Student: The target is the addiction module toxin RelE from the Patescibacteria group.

Target sequence: MKKVVILDPQADKEFCKLEDDVQDEFLSLIKMLTENGKLEYPDGKKIDKQLFEARVKIKNIYRGFYAYIRNNQIVILHLFQKKTQKTPLRNLKLAHKRLKIYE

Starting nanobody sequence: EVQLVESGGRLVRTGGSLRLSCAASGFTSGTHFIGWFRQAPGKEREVVAAIRISSGSTWHADSVKGRFTISRDNAKNTVYLQMNSLKPEDTAVYYCAAIQYFTSSDYDVLYWGQGTQVTVSS

Structure prediction before any mutation:
């Protein structure tokens, strides 16, 4: 049940650009991922075979793509502000590109 | 490789001031705060102050508010603890820490420094 959560270096750069309150919300979700090994809806959502989405809403909508990888780990791959109702394909492609490093 | 090196601890008189330094280097992904902790003889280690690396926002324990100030010098990659109006109960080993997650009631320390002794005489 308990997992080790790591941040991809590029995702960590994206994380550090977020406002303090948004960072705190994502860190709370990361703690839940560490302790429970998963996020329940509406905090988390499965996107495709490999990717999951951590969901934060404070003034604006933010998303964090993550995946389960070897050695009982979860990697946070990409954090972004969702500015439209539909997630642009570039965000999914970027997360999948980064995920290849861990396969 | 993460390195946290504290300095500046020494003997001072009650009412005195002292500044501790923490030289921090080699951080990998996941370090989001730097904090100061202290451990008095026979007591558990307690958090004194913390600073968010990305924004510089700070937090201080109630027992030190108005007396201690955490700050950071971005150019030197150094975090400071300015300690004023020192009391004998501030006597402790002070530790610098790299922290992933921090709130007033919960935190996850990734790395600890070696500690620096502060002794406040009456």
């Amino acid at each position: 049940m308990k997992k080790v959560v790591i941040l991809d270096p590029q995702a960590d750069k994206e994380f550090c650009k977020l406002e303090d309150d948004v960072q705190d919300e994502f860190l709370s979700l990361i703690k839940m991922l560490t302790e429970n090994g998963k996020l329940e809806y509406p905090d988390g959502k499965k996107i495709d075979k490999q990717l999951f989405e951590a969901r934060v809403k404070i003034k604006n909508i933010y998303r964090g793509f993550y995946a389960y990888i070897r050695n009982n780990q979860i990697v946070i791959l990409h954090l972004f502000q969702k500015k439209t109702q539909k997630t642009p394909l570039r965000n999914l492609k970027l997360a999948h590109k980064r995920l290849k490093i861990y396969e | 490789e993460v390195q946290l090196v504290e300095s500046g601890g020494r003997l001072v008189r009650t009412g005195g001031s002292l500044r501790l330094s923490c030289a921090a280097s080699g951080f990998t992904s996941g370090t989001h705060f730097i904090g100061w902790f202290r451990q008095a003889p026979g007591k558990e280690r307690e958090v004194v102050a913390a600073i968010r690396i990305s924004s510089g926002s700070t937090w201080h324990a109630d027992s030190v508010k108005g007396r201690f100030t955490i700050s950071r010098d971005n150019a030197k990659n150094t975090v400071y603890l300015q300690m004023n109006s020192l009391k004998p109960e501030d006597t402790a080993v002070y530790y610098c820490a790299a922290i992933q997650y921090f709130t007033s009631s919960d935190y996850d320390v990734l790395y600890w420094g070696q500690g620096t002794q502060v002794t406040v005489s009456s």

All structures and binding effects discussed here are computed predictions, not measurements. How does the binder mutation S29D fare?

Tutor: It ranks lower than the starting design, which remains the baseline. The binder's Ser29, in CDR1, rests against target Asp12. Aspartate holds no steady contact there, and binder His32 loses its hydrogen bond to Asp12, despite some new packing elsewhere. Repulsion between the carboxylates is a likely cause.

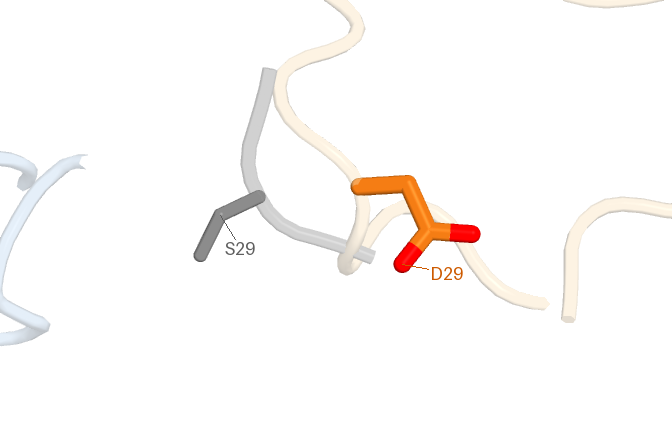
S29D, with the old binder laid onto the new pose, the old side chain gray and the new orange; target residues, blue in close-ups, are too distant to appear here. In every panel, a dashed line is a polar contact in that particular model; the text counts only contacts that most of the models share.

Student: What about R52G, in CDR2?

Tutor: That candidate ranks far lower. The binder's Arg52 forms salt bridges with target Asp20 and Asp24 and a hydrogen bond to Gln23. Glycine removes the whole side chain, and no reliable binding pose emerges, suggesting that arginine anchors the binder on this acidic patch.

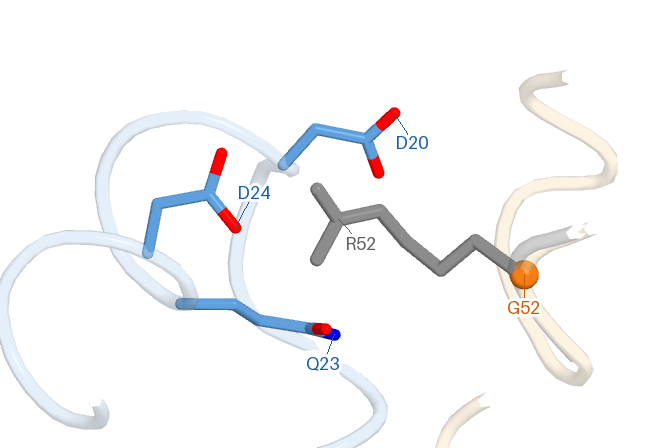
R52G laid onto the earlier design's pose, with target Asp20, Gln23 and Asp24.

Student: And S54N, in the same loop?

Tutor: It also ranks far below the baseline. The binder's Ser54 fits against target Cys16 and hydrogen-bonds to Gln23. With asparagine, the binder cannot be placed with confidence. An amide can form hydrogen bonds too, so the trouble may be its greater size or different geometry.

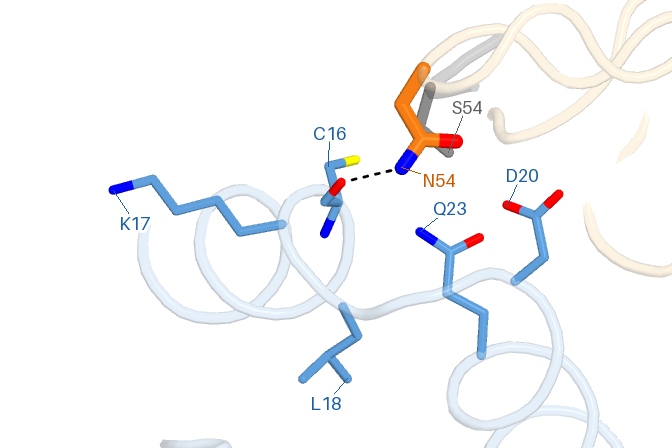
S54N with target Cys16, Lys17, Leu18, Asp20 and Gln23.

Student: What does Y101K do in CDR3?

Tutor: The candidate ranks lower. The binder's Tyr101 lies against target Leu27 and Lys31. Lysine keeps those contacts and reaches Ser28, but it brings a positive charge close to Lys31. A neutral ring probably suits that surface better.

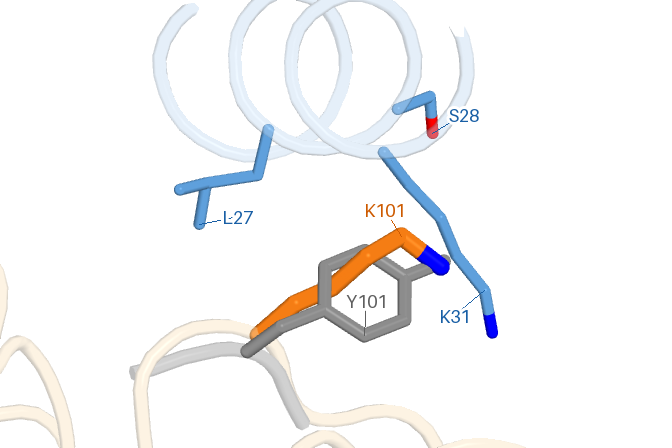
Y101K with target Leu27, Ser28 and Lys31.

Student: How does R52K compare with the baseline?

Tutor: It ranks far lower, and no dependable pose is found. Lysine keeps the positive charge but lacks arginine's flat guanidinium group, which can share hydrogen bonds among target Asp20, Gln23 and Asp24. Taken with the glycine result, this suggests that the site needs arginine's shape as well as its charge.

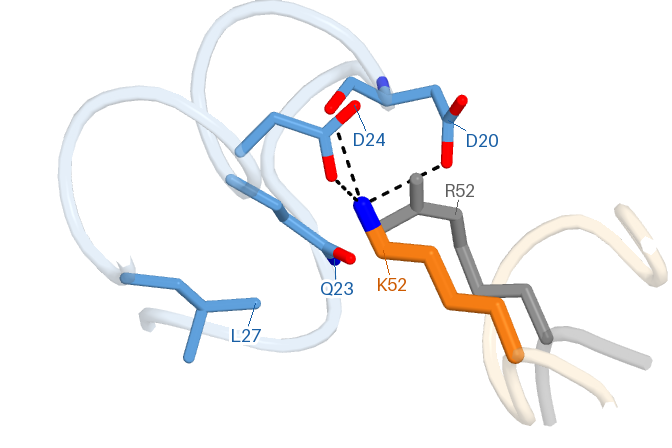
R52K with target Asp20, Gln23, Asp24 and Leu27.

Student: What happens with D108Y, in CDR3?

Tutor: This one ranks higher and becomes the baseline. The binder gives up Asp108's salt bridge to target Lys31, and the tyrosine makes no lasting contact of its own. Elsewhere, binder His32 now meets target Leu7, binder Gln100 hydrogen-bonds to the backbone of target Val5, and binder Asp106 settles against Lys31. The benefit may therefore be indirect, through how the loops sit.

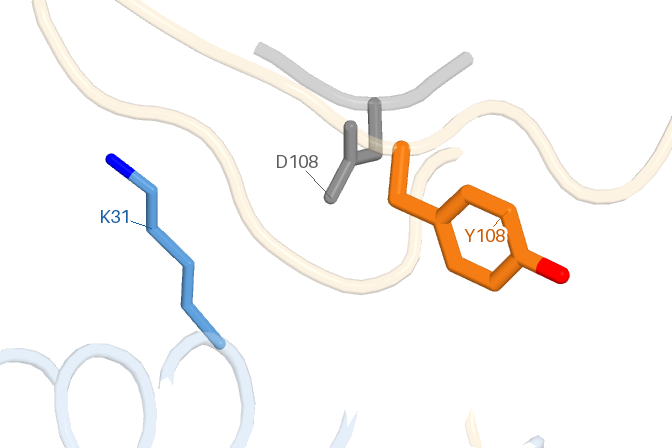
D108Y with target Lys31.

Student: And G30Y, in CDR1?

Tutor: It ranks far lower than the new baseline. The backbone of binder Gly30 hydrogen-bonds to target Asp12, whereas tyrosine loses that bond and leans on target Ile6. Glycine's small size and backbone freedom may be what let the loop approach Asp12.

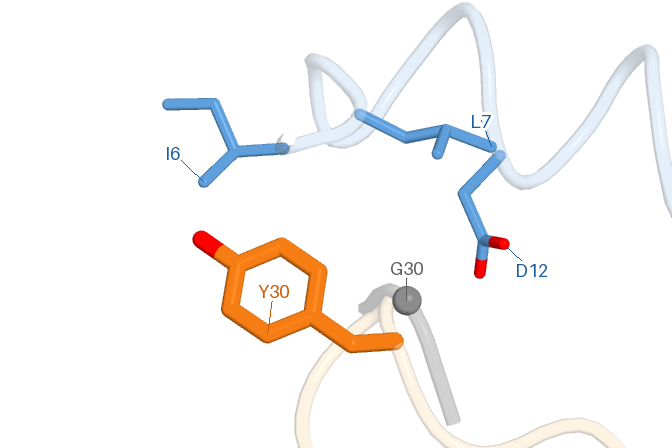
G30Y with target Ile6, Leu7 and Asp12.

Student: Where does H32F, also in CDR1, land?

Tutor: It ranks higher, so it joins D108Y in the baseline. The binder's His32 touches target Leu7, Phe15 and Leu27 and hydrogen-bonds to Asp12. Phenylalanine cannot make that bond, but it keeps the packing and extends it to Asp12 and Cys16. This largely hydrophobic patch seems to favor a nonpolar ring over a polar one.

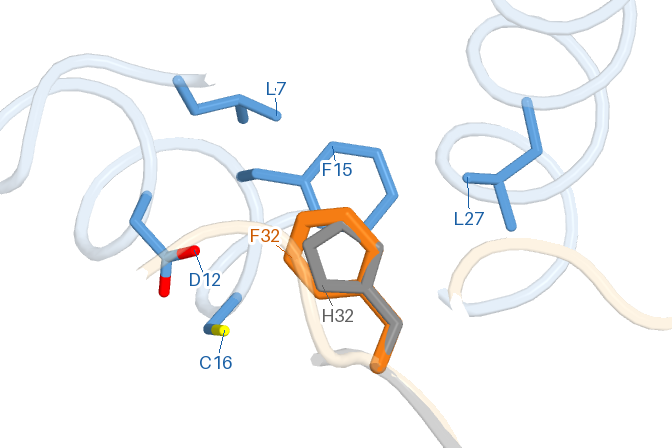
H32F with target Leu7, Asp12, Phe15, Cys16 and Leu27.

Student: What about F33V, next door?

Tutor: The candidate ranks far lower. The binder's Phe33 rests on target Leu27, and with valine the pose becomes uncertain. Valine is hydrophobic too, but it is probably too short to fill the ring's space.

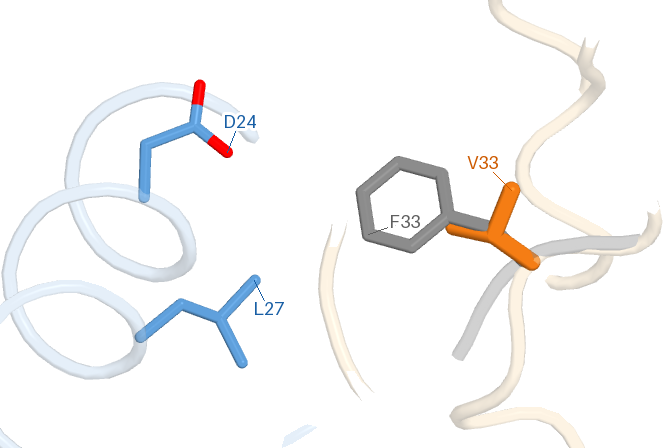
F33V laid onto the earlier design's pose, with target Asp24 and Leu27.

Student: How does S57R do in CDR2?

Tutor: It ranks far below the baseline. The hydrogen bond from binder Ser57 to target Asp20 gives way to a salt bridge with Asp24. Other contacts appear, but binder Ser29 and Gly30 lose target Asp12, and binder Phe32 loses Cys16. The long side chain seems to shift the binder, at a cost the salt bridge does not repay.

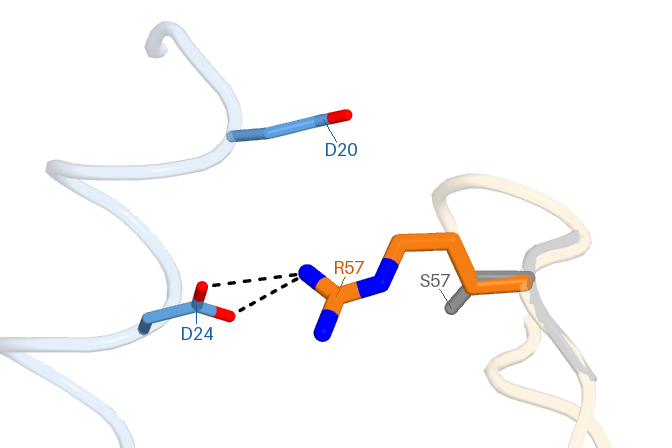
S57R with target Asp20 and Asp24, the old binder laid onto the new pose.

Student: And Q100G, in CDR3?

Tutor: That ranks far lower too. The binder's Gln100 hydrogen-bonds to the backbone of target Val5, on a strand, while glycine only grazes target Leu27. The same CDR1 contacts with Asp12 and Cys16 disappear, so glutamine may help hold the whole binder in position.

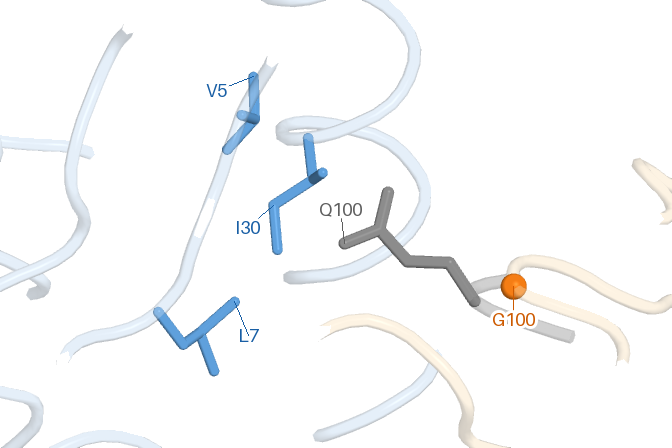
Q100G with target Val5, Leu7 and Ile30.

Student: What comes of T103V, further along that loop?

Tutor: The candidate ranks higher, and the mutation is carried forward. The binder's Thr103 has no consistent partner, whereas valine packs against target Leu27. Replacing a hydroxyl with a methyl keeps the branched shape, and it plausibly enlarges the nonpolar cluster that binder Phe32, Phe33 and Tyr101 form around that leucine.

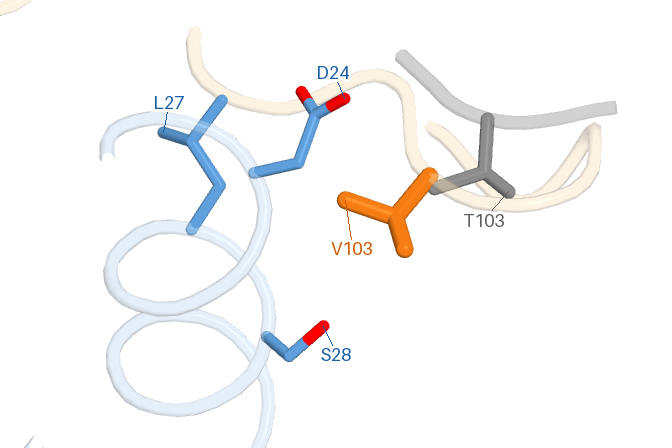
T103V with target Asp24, Leu27 and Ser28.

Student: How about S57K on this baseline?

Tutor: It ranks lower. Where binder Ser57 hydrogen-bonds to target Asp20, lysine merely brushes it. Neither lysine nor arginine helps despite the acidic surroundings, which suggests that a short, well-placed hydrogen bond matters more here than opposite charge.

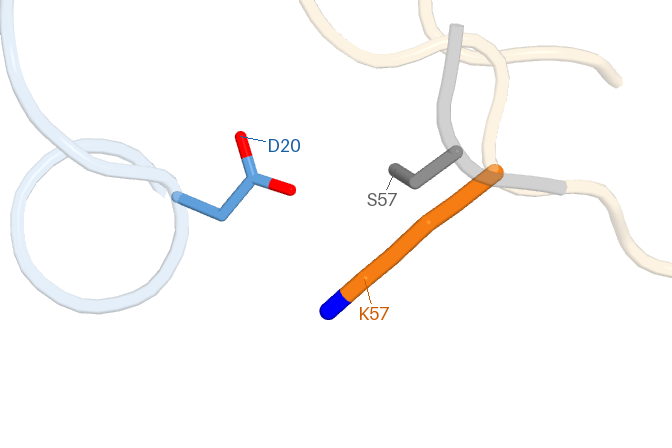
S57K with target Asp20.

Student: What does T31D do in CDR1?

Tutor: It ranks far lower, with no trustworthy pose. The binder's Thr31 has only a glancing contact with target Asp12, so losing that hardly explains the drop. As at binder position 29, a negative charge near Asp12 may be the problem.

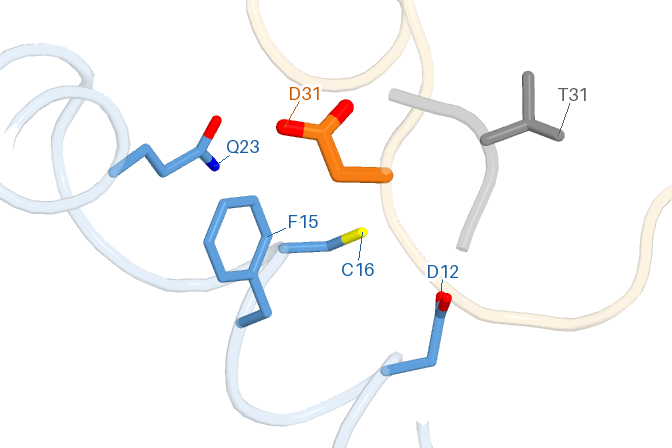
T31D laid onto the earlier design's pose, with target Asp12, Phe15, Cys16 and Gln23.

Student: And V103A, in CDR3?

Tutor: Alanine ranks far lower than valine. The contact between binder Val103 and target Leu27 vanishes, and nothing steady replaces it. Together with the threonine comparison, this implies that the position needs both nonpolar character and enough reach.

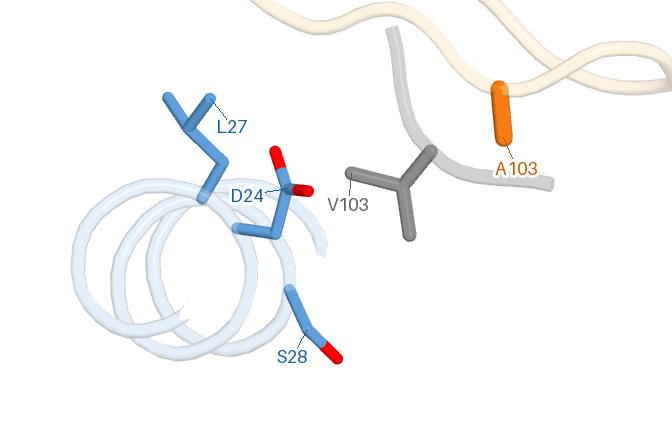
V103A with target Asp24, Leu27 and Ser28.

Student: How does F33L fare in CDR1?

Tutor: It ranks far below the baseline. Leucine fails to keep binder Phe33's contact with target Leu27, although binder Arg52 and Gln100 gain packing against target Gln23 and Ile30, respectively. Since valine also falls short, the ring's length or flat shape probably matters beyond hydrophobicity alone.

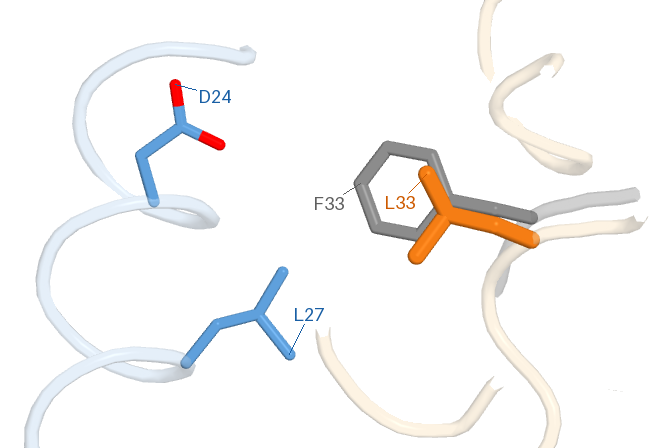
F33L with target Asp24 and Leu27.

Student: What about G30D, in the same loop?

Tutor: This candidate ranks far lower. The backbone hydrogen bond from binder Gly30 to target Asp12 is lost, and aspartate only skims target Val5 and Ile6. Binder Phe32 also leaves Asp12 and Cys16, while CDR3 picks up contacts with target Ile30, Thr34 and Glu35. Charge repulsion may contribute, but neutral tyrosine also ranks far lower here, so the simpler inference is that the loop needs glycine.

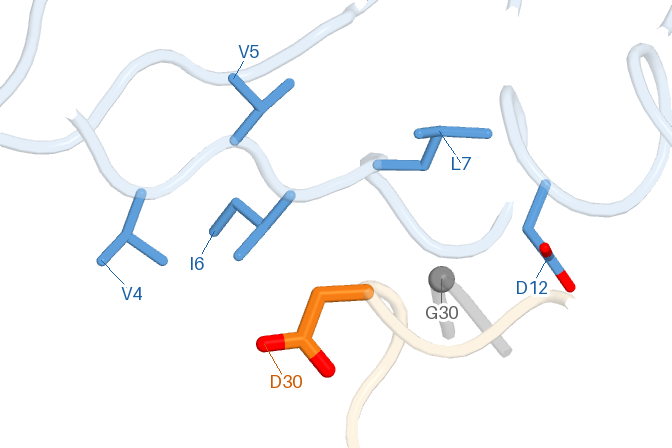
G30D with target Val4, Val5, Ile6, Leu7 and Asp12.

Student: And Y101K, now on the current baseline?

Tutor: Here it ranks far lower. Like binder Tyr101, lysine touches target Leu27 and Lys31, but it again puts like charges together. Binder Ser29 and Phe32 lose target Asp12, and Phe32 loses Cys16, while new contacts form with target Ile6 and Asp24. That disturbance of CDR1 may explain why the drop is larger than before.

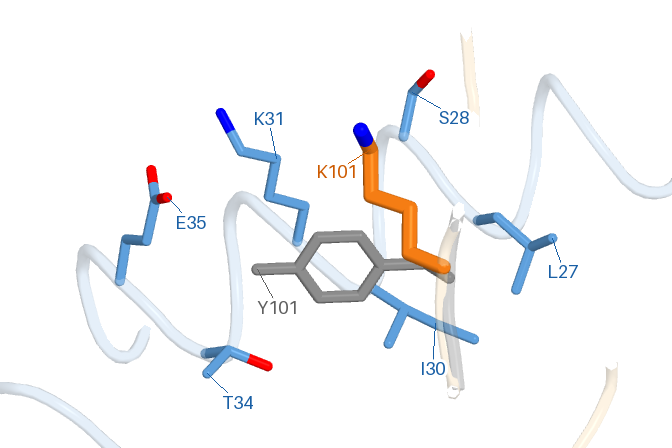
Y101K with target Leu27, Ser28, Ile30, Lys31, Thr34 and Glu35.

Student: Which design is best overall?

Tutor: The one carrying H32F, T103V and D108Y. It ranks far higher than the start, and its interface is predicted with confidence.

Final sequence: EVQLVESGGRLVRTGGSLRLSCAASGFTSGTFFIGWFRQAPGKEREVVAAIRISSGSTWHADSVKGRFTISRDNAKNTVYLQMNSLKPEDTAVYYCAAIQYFVSSDYYVLYWGQGTQVTVSS

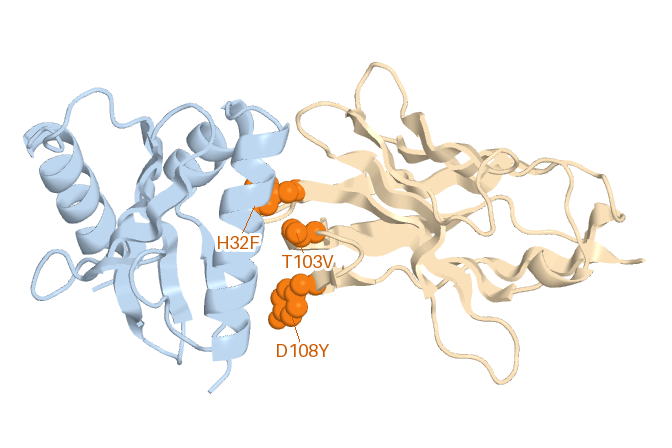
The whole final complex, with the target pale blue, the binder pale orange and the side chains changed by H32F, T103V and D108Y as orange spheres.

Student: So what does this target want from a binder?

Tutor: The predictions favor a nonpolar cluster around target Leu27, built from binder Phe32, Phe33, Tyr101 and Val103, with Phe32 also reaching target Leu7, Phe15 and Cys16. At the target's acidic Asp20 and Asp24, they favor arginine at binder position 52, supported by small polar side chains: Ser55 and Ser57 bond to Asp20, and Ser54 to target Gln23.

Near target Asp12, the preference is for small, uncharged binder residues, especially Ser29 and Gly30. Binder Gln100 supplies an amide for the backbone of target Val5, and binder Asp106 pairs with target Lys31. Tyrosine is favored over aspartate at binder position 108, though it has no steady contact.

The predictions argue against acidic residues at binder positions 29 to 31, lysine at 52 or 101, asparagine at 54 and long basic side chains at 57. They also disfavor shrinking the side chains at 33, 52, 100 or 103.